Student: What is the target, and where does the binder sit?

Tutor: It is RelE, the toxin of a bacterial toxin–antitoxin module. An antibody Fv is modelled against a site formed by its N-terminal strand, adjoining helices and a later strand. Every structure and effect here comes from comparing computer predictions, with nothing measured.

Student: The target sequence is: MELESTPVFDKDVKRLDRSERKLLQELLEKIQQQPEAGKPMEHHANVFSKRTEHRRVVYQVKQQEGKILLLLYKNRDEAYEELRKMKL

The starting antibody is: VH: QVQLVQSGGEVKKPGASVKVSCKASGYGYSLYIISWVRQAPGQGLEWMGWIDSLEKDTKYAQKVQGRVSMTIDTHTSTANMELRSLRSDDTAVYYCAKSFGFVVSDLLLSALPVWGQGTTVTVSS VL: DVVMTQSPLSLPVTLGQPASISCRSSQSLLNSKGKTGLSWFQQRPGQSPRRLIYKASNRSSGVPDRFSGSGSGTDFTLKISRVEAEDVGVYYCMQSLQTPWTFGGGTKVEIK

Predicted complex (target, then binder):
Amino acid sequence: MELESTPVFDKDVKRLDRSERKLLQELLEKIQQQPEAGKPMEHHANVFSKRTEHRRVVYQVKQQEGKILLLLYKNRDEAYEELRKMKL
Amino acid sequence: QVQLVQSGGEVKKPGASVKVSCKASGYGYSLYIISWVRQAPGQGLEWMGWIDSLEKDTKYAQKVQGRVSMTIDTHTSTANMELRSLRSDDTAVYYCAKSFGFVVSDLLLSALPVWGQGTTVTVSS
Amino acid sequence: DVVMTQSPLSLPVTLGQPASISCRSSQSLLNSKGKTGLSWFQQRPGQSPRRLIYKASNRSSGVPDRFSGSGSGTDFTLKISRVEAEDVGVYYCMQSLQTPWTFGGGTKVEIK
């Protein structure tokens, strides 16, 4: 499945330092290998999260399009707040 | 969604240099590799190298090593490829292509999902 | 360098009939995790290449299901189940297991 980013995700990752980007890289590899192994997000079909120590990637699996849409990379509280505002 | 828009075609003399630009519209260049691929008239595709957006690490094909420089300006979302000491056999269409991922990851096995429109470089005396 | 060899070089086909293109690599394209670094591209006349298949058998978004990829190790096949007029062009395989990334020589598909 193909990874695609959103403007929100791009903003979230833009200022990461080198070590934080390496953690994100490893996380994205795991997501691509097993997209539905992430934590399901309540009230959002086909939306999952997968975490590092401090942040999580929230992503949507679009199975029929063969895509994984990267929605955000934030801490827990910010991720839930931002996801609640999204019209998915 | 992402489009790669390349600079216009150029005619050059042997010994000169050319710089081809590649600008992403849509999503930015936060976690990606830009590859450059060329195609001589009537010929197949030849990978020239790539640059990653994080560390700006480059890898160049042996045939162009020493003559090529690849850069990314993340503020303008623009990649550039410069080829120096041009020869007639450098006449080709030059493509940029974007891969989401990093140089040491399985993400690169997705190869080249997004391509620019191509830039024709003609080297003649 | 990994050498990629395609056959046939030219493939005239009748509309509505199947087409099959072969690609062989000089060494295995499996990585240590069992993933395959083989992609297929289509280049229509006058256009940029377009990725059809990645990781040997995964169809890209927006690619019709009449295109399918198969194979592993060193032998790979692209199939078009029913050729349409828009399928005219040159098809390339490419390995992305190791640098330099290398393409096959291409297969020109034409309508008879």

I number each chain sequentially and mark binder residues HC (heavy) or LC (light), leaving target residues unprefixed. With this design as the baseline, would HC L31G, HC S105R and LC Y54L together disrupt predicted binding?

Tutor: Yes, it is disrupted, and the baseline stays. Originally, HC L31 packs against F9 and V13, HC S105 hydrogen-bonds to E29, and LC Y54 lies against E2 while bonding to the M1 backbone. Glycine removes a greasy side chain and leucine lacks tyrosine's hydroxyl, but the variant cannot be placed reliably, so the cause is unresolved.

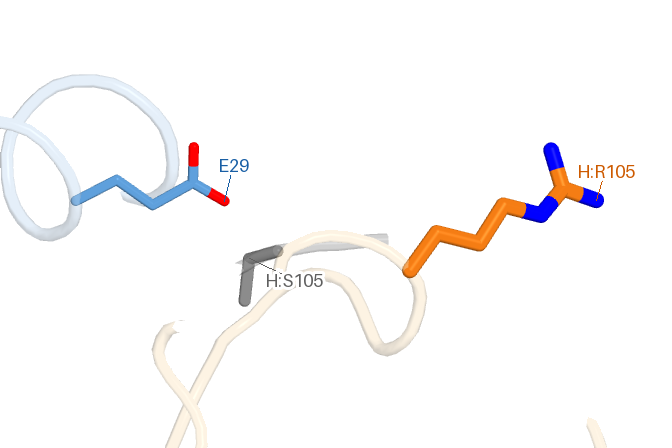
HC S105R near E29, with the variant laid onto the earlier pose; in close-ups, old side chains are gray, new ones orange and target residues blue. Throughout, dashed lines are the polar contacts of just the one model drawn; the text follows the consensus of the predictions, so the two can differ.

Student: What is the predicted binding consequence of HC S30A with HC V103P?

Tutor: Improvement. This becomes the baseline. HC S30 only grazes D10 and V13, whereas alanine settles against D10. HC 103 has no lasting target contact as either residue, though proline may stiffen the CDR-H3 loop. Either substitution could be responsible.

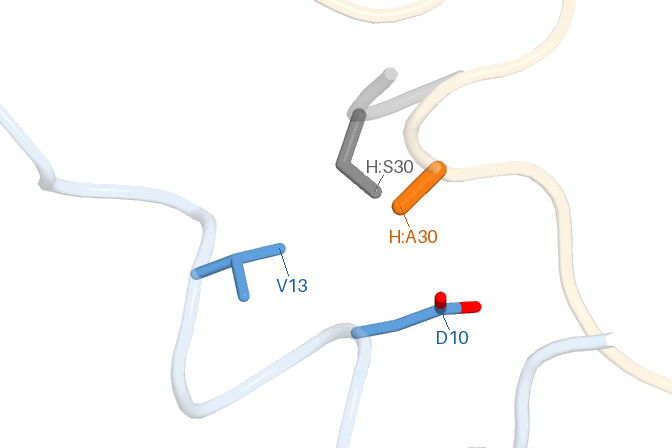
HC S30A beside D10 and V13.

Student: If the binder carried HC A30S, HC L107Y and HC S110N, would its predicted binding get stronger?

Tutor: No, it would weaken sharply, so we keep the baseline. HC A30 rests on D10, HC L107 packs against L28 and E29, and HC S110 skims E2 and Q32. Tyrosine may be too bulky for the leucine's place, but with three changes and no dependable pose, that is a guess.

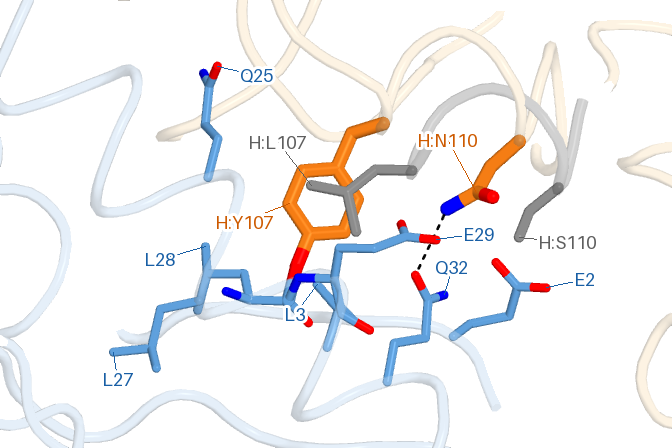
HC L107Y and HC S110N among E2, L3, L28, E29 and Q32.

Student: Would HC F100N with LC K35N disrupt binding?

Tutor: Yes, the prediction is weaker, and both are dropped. HC F100, in CDR-H3, covers a hydrophobic cluster of L3, L28 and L70, while LC K35 leans on Q33. A small polar asparagine probably suits those leucines poorly, although the variant's placement is too uncertain to show it.

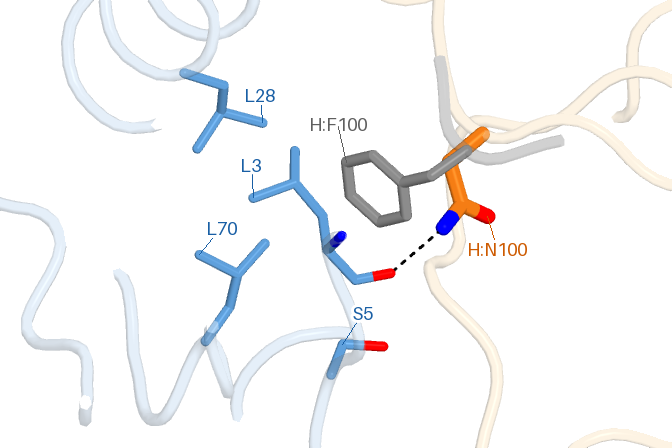
HC F100N facing L3, S5, L28 and L70.

Student: How would you sum up the computed effect of HC Y32F with HC S105P?

Tutor: Decline. The baseline stands. HC Y32 makes no consistent contact at this stage, and HC S105 now rests against Q25. Both substitutions remove a hydroxyl, and proline also constrains the backbone, but no trustworthy pose emerges to tell which matters.

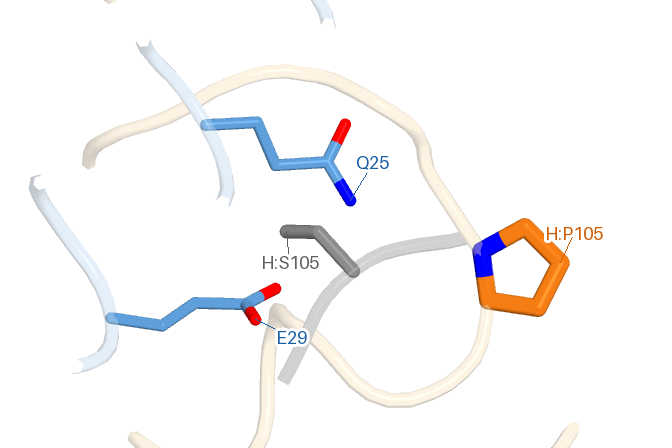
HC S105P near Q25 and E29, with the variant laid onto the earlier pose.

Student: Would carrying HC E55D and HC F100G strengthen modelled binding?

Tutor: No, it would fall steeply, and neither is kept. In the baseline, HC E55 forms a salt bridge with R21. Aspartate keeps the charge with less reach, while glycine at HC 100 leaves nothing to cover L3, L28 and L70. Losing the ring is a plausible cause, though the variant has no convincing pose.

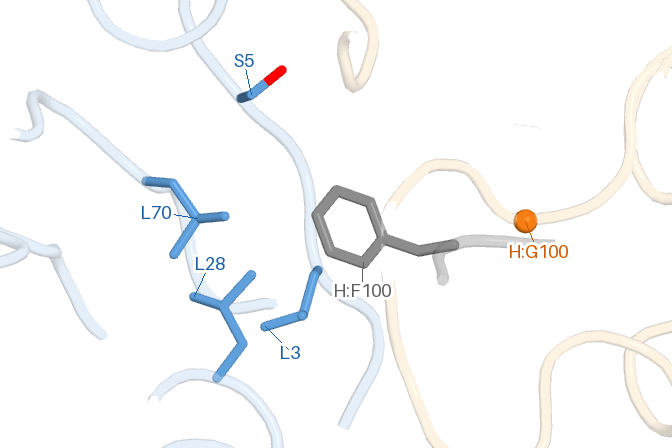
HC F100G opposite L3, S5, L28 and L70.

Student: Would HC Y29F with HC V104G disrupt predicted binding?

Tutor: No, it enhances binding in the model, and both carry forward. HC Y29 brushes D10, while phenylalanine holds no stable contact. HC 104 just reaches Q25 as either valine or glycine. These contacts do not explain the gain.

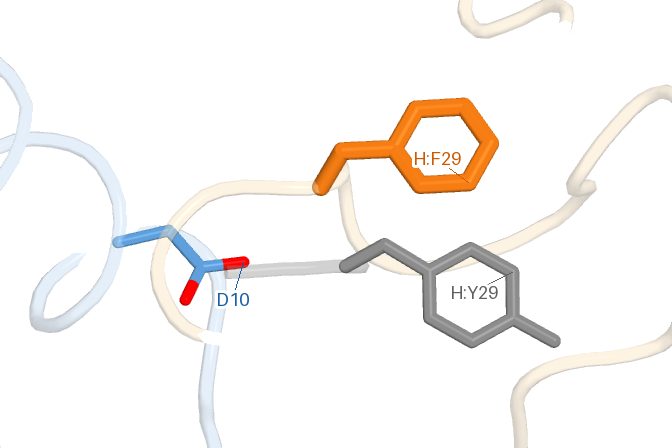
HC Y29F near D10.

Student: Give me a verdict on the predicted effect of HC D52S, HC D106L and LC K35L.

Tutor: Improvement. All three join the baseline. HC D106 puts a negative charge beside the negative E29. Leucine keeps the packing and backbone hydrogen bond there without that repulsion, which may explain the gain, though it is not tested alone. HC 52 has no persistent contact either way, and LC 35 trades a hydrogen bond to Q33 for a faint touch. The LC K33 salt bridge to E29 and HC Y27 packing on S5 also disappear.

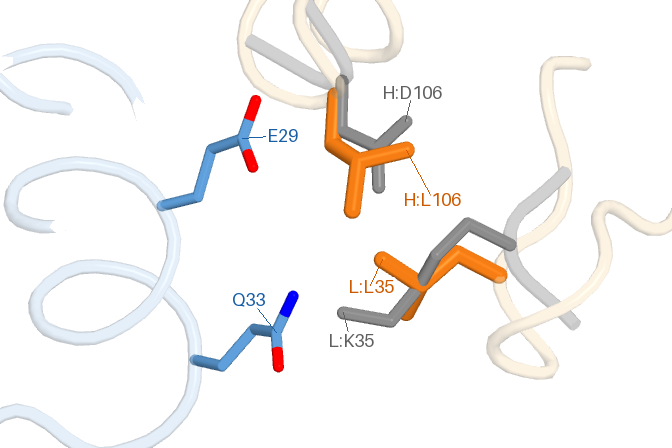
HC D106L and LC K35L beside E29 and Q33.

Student: If the binder carried HC E55V alone, would binding get stronger?

Tutor: Yes, it is predicted to get much stronger, making this the baseline. In CDR-H2, glutamate's salt bridges with R18 and R21 give way to valine packing against R21. Exposed salt bridges often contribute little because water competes for the charges, and arginine's carbon chain offers a nonpolar surface. Meanwhile HC Y27 moves from P7 onto E4, K67 and L69, HC L31 releases V13, and HC F100 releases L28. The benefit may partly reflect this resettling.

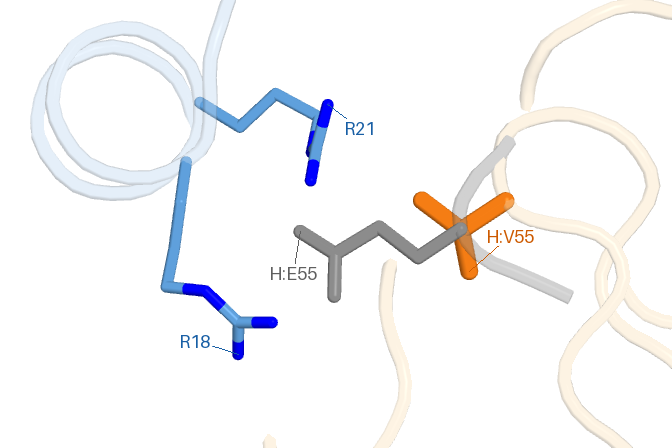
HC E55V beside R18 and R21.

Student: Would HC G104N disrupt binding?

Tutor: No, predicted binding looks undisturbed, and with no gain we keep glycine. Both residues make only glancing contact with Q25, so asparagine seems to find no useful partner.

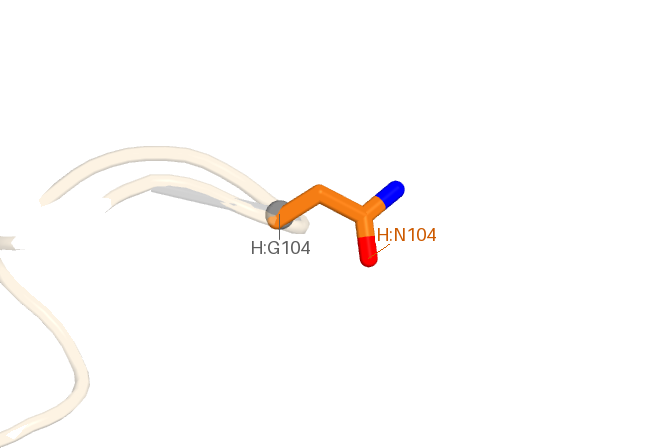
HC G104N, with no target residue close enough to be drawn.

Student: What is the modelled consequence of HC Y27I?

Tutor: Decline, and a large one, so tyrosine stays. Its ring in CDR-H1 lies across E4, K67 and L69, whereas isoleucine merely skims E4, S5, P7 and L69. E4 also loses its hydrogen bond from HC Y32 and its salt bridge with HC K98, although HC L31 regains V13. The broad ring apparently supports neighbouring polar contacts as well as its own.

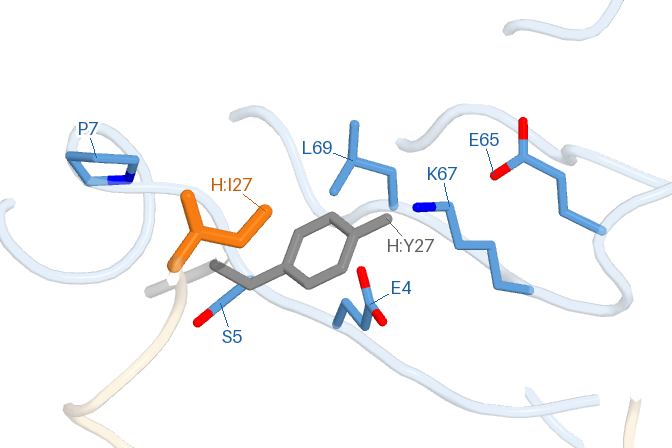
HC Y27I among E4, S5, P7, K67 and L69.

Student: With HC F100N and HC G104A, would predicted binding get stronger?

Tutor: No, it would be far weaker, and the baseline holds. HC F100 now packs against L3, E4, S5 and L70. The variant adopts a different pose, where asparagine hydrogen-bonds to E2 and HC 104 grazes E29 instead of Q25. Every variant lacking this phenylalanine fares worse, suggesting an anchor, though each includes another substitution.

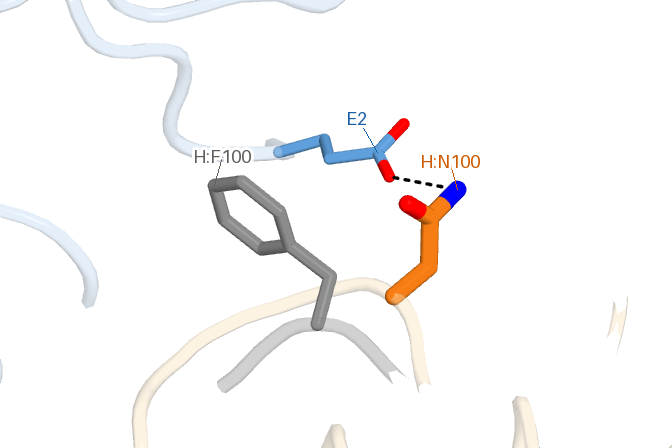
HC F100N near E2, with the old binder laid onto the new pose.

Student: Would HC L54Q with HC G104D disrupt binding?

Tutor: Yes, the model has it badly disrupted, and neither is retained. HC L54 nestles against V13, K14 and R21. Glutamine keeps R21 and bonds to the K14 backbone but gives up the other packing. HC Y27 also slips from E4, K67 and L69 onto S5, T6 and P7. Aspartate at HC 104 still hardly reaches Q25. Lost hydrophobic packing may be the cause, but the added charge could contribute.

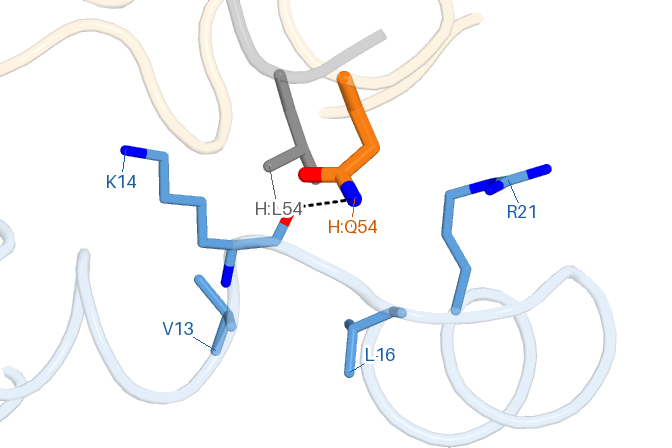
HC L54Q among V13, K14, L16 and R21.

Student: What is predicted for HC S105V?

Tutor: Decline, by a wide margin, so serine remains. It sits snugly against Q25, which valine scarcely touches. HC L106 loses its backbone bond to E29, HC L107 leaves L3, and HC V55 leaves R21. New packing of HC L31 on V13, HC L106 on Q25 and HC L109 on E29 does not compensate. The branched side chain probably pushes CDR-H3 out of its fit.

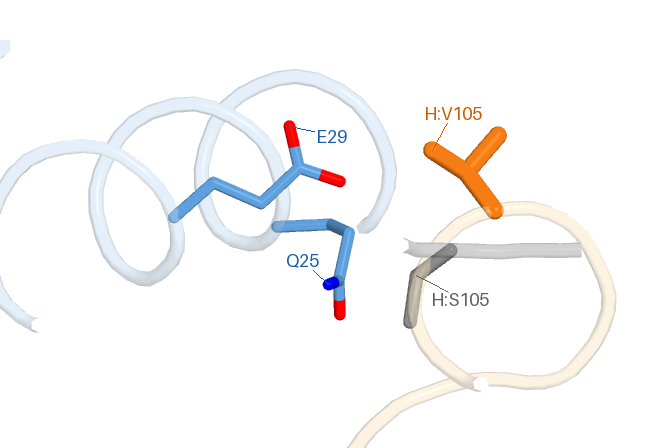
HC S105V beside Q25 and E29.

Student: If the binder carried HC A30G and HC L106F, would binding get stronger?

Tutor: No, it is expected to weaken greatly, and both are discarded. HC A30 packs against D10 and bonds to it through the backbone, while glycine keeps only a slight touch. HC Y27 loses K67 and L69, and HC G28 loses its backbone bond with S5. Phenylalanine at HC 106 preserves leucine's E29 contacts, and HC L31, HC F100 and HC S105 gain V13, L28 and E29, respectively. That points to a loosened CDR-H1, without clearing the phenylalanine.

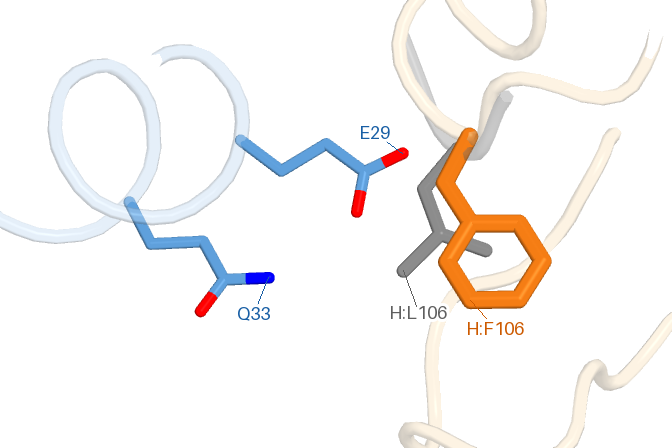
HC L106F beside E29 and Q33.

Student: Which design is best overall?

Tutor: The baseline established by HC E55V, which also carries HC Y29F, S30A, D52S, V103P, V104G and D106L, plus LC K35L. Its interface is confidently modelled, and its predicted binding is far better than the start's.

Its sequence is: VH: QVQLVQSGGEVKKPGASVKVSCKASGYGFALYIISWVRQAPGQGLEWMGWISSLVKDTKYAQKVQGRVSMTIDTHTSTANMELRSLRSDDTAVYYCAKSFGFPGSLLLLSALPVWGQGTTVTVSS VL: DVVMTQSPLSLPVTLGQPASISCRSSQSLLNSKGLTGLSWFQQRPGQSPRRLIYKASNRSSGVPDRFSGSGSGTDFTLKISRVEAEDVGVYYCMQSLQTPWTFGGGTKVEIK

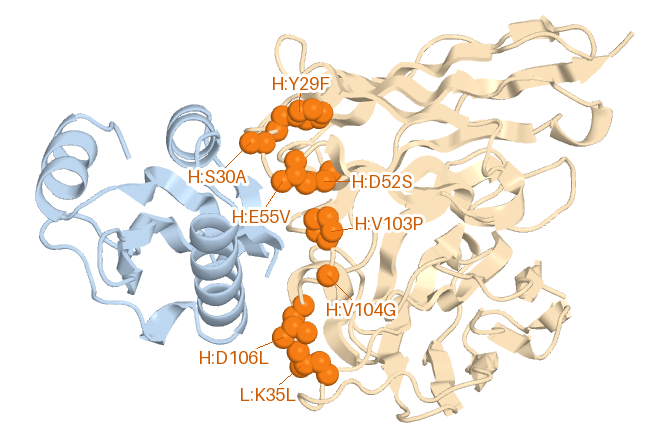
The whole final complex, with the target pale blue, the binder pale orange and side chains that differ from the start as orange spheres.

Student: So what does this target want from a binder?

Tutor: The predictions favor aromatic rings over the strands: HC Y27 on E4, K67 and L69, and HC F100 on L3 and L70. Around them, HC Y32 and HC K98 give E4 polar partners, while LC R51 pairs with E2.

Along the helices, they favor mostly nonpolar packing: HC A30 at D10, HC L54 and HC V55 around R21, HC L106 at E29, and HC L107 at L3 and L28, with a small serine at HC 105 against Q25. The evidence is clearest for HC 27, 55 and 105, where single substitutions isolate the effect.

They argue against removing either ring, putting valine at HC 105 and, more tentatively, placing an acid beside E29 or a polar residue at HC 54. Nor should every target charge automatically get an opposite one: beside R21, valine is predicted to serve far better than glutamate.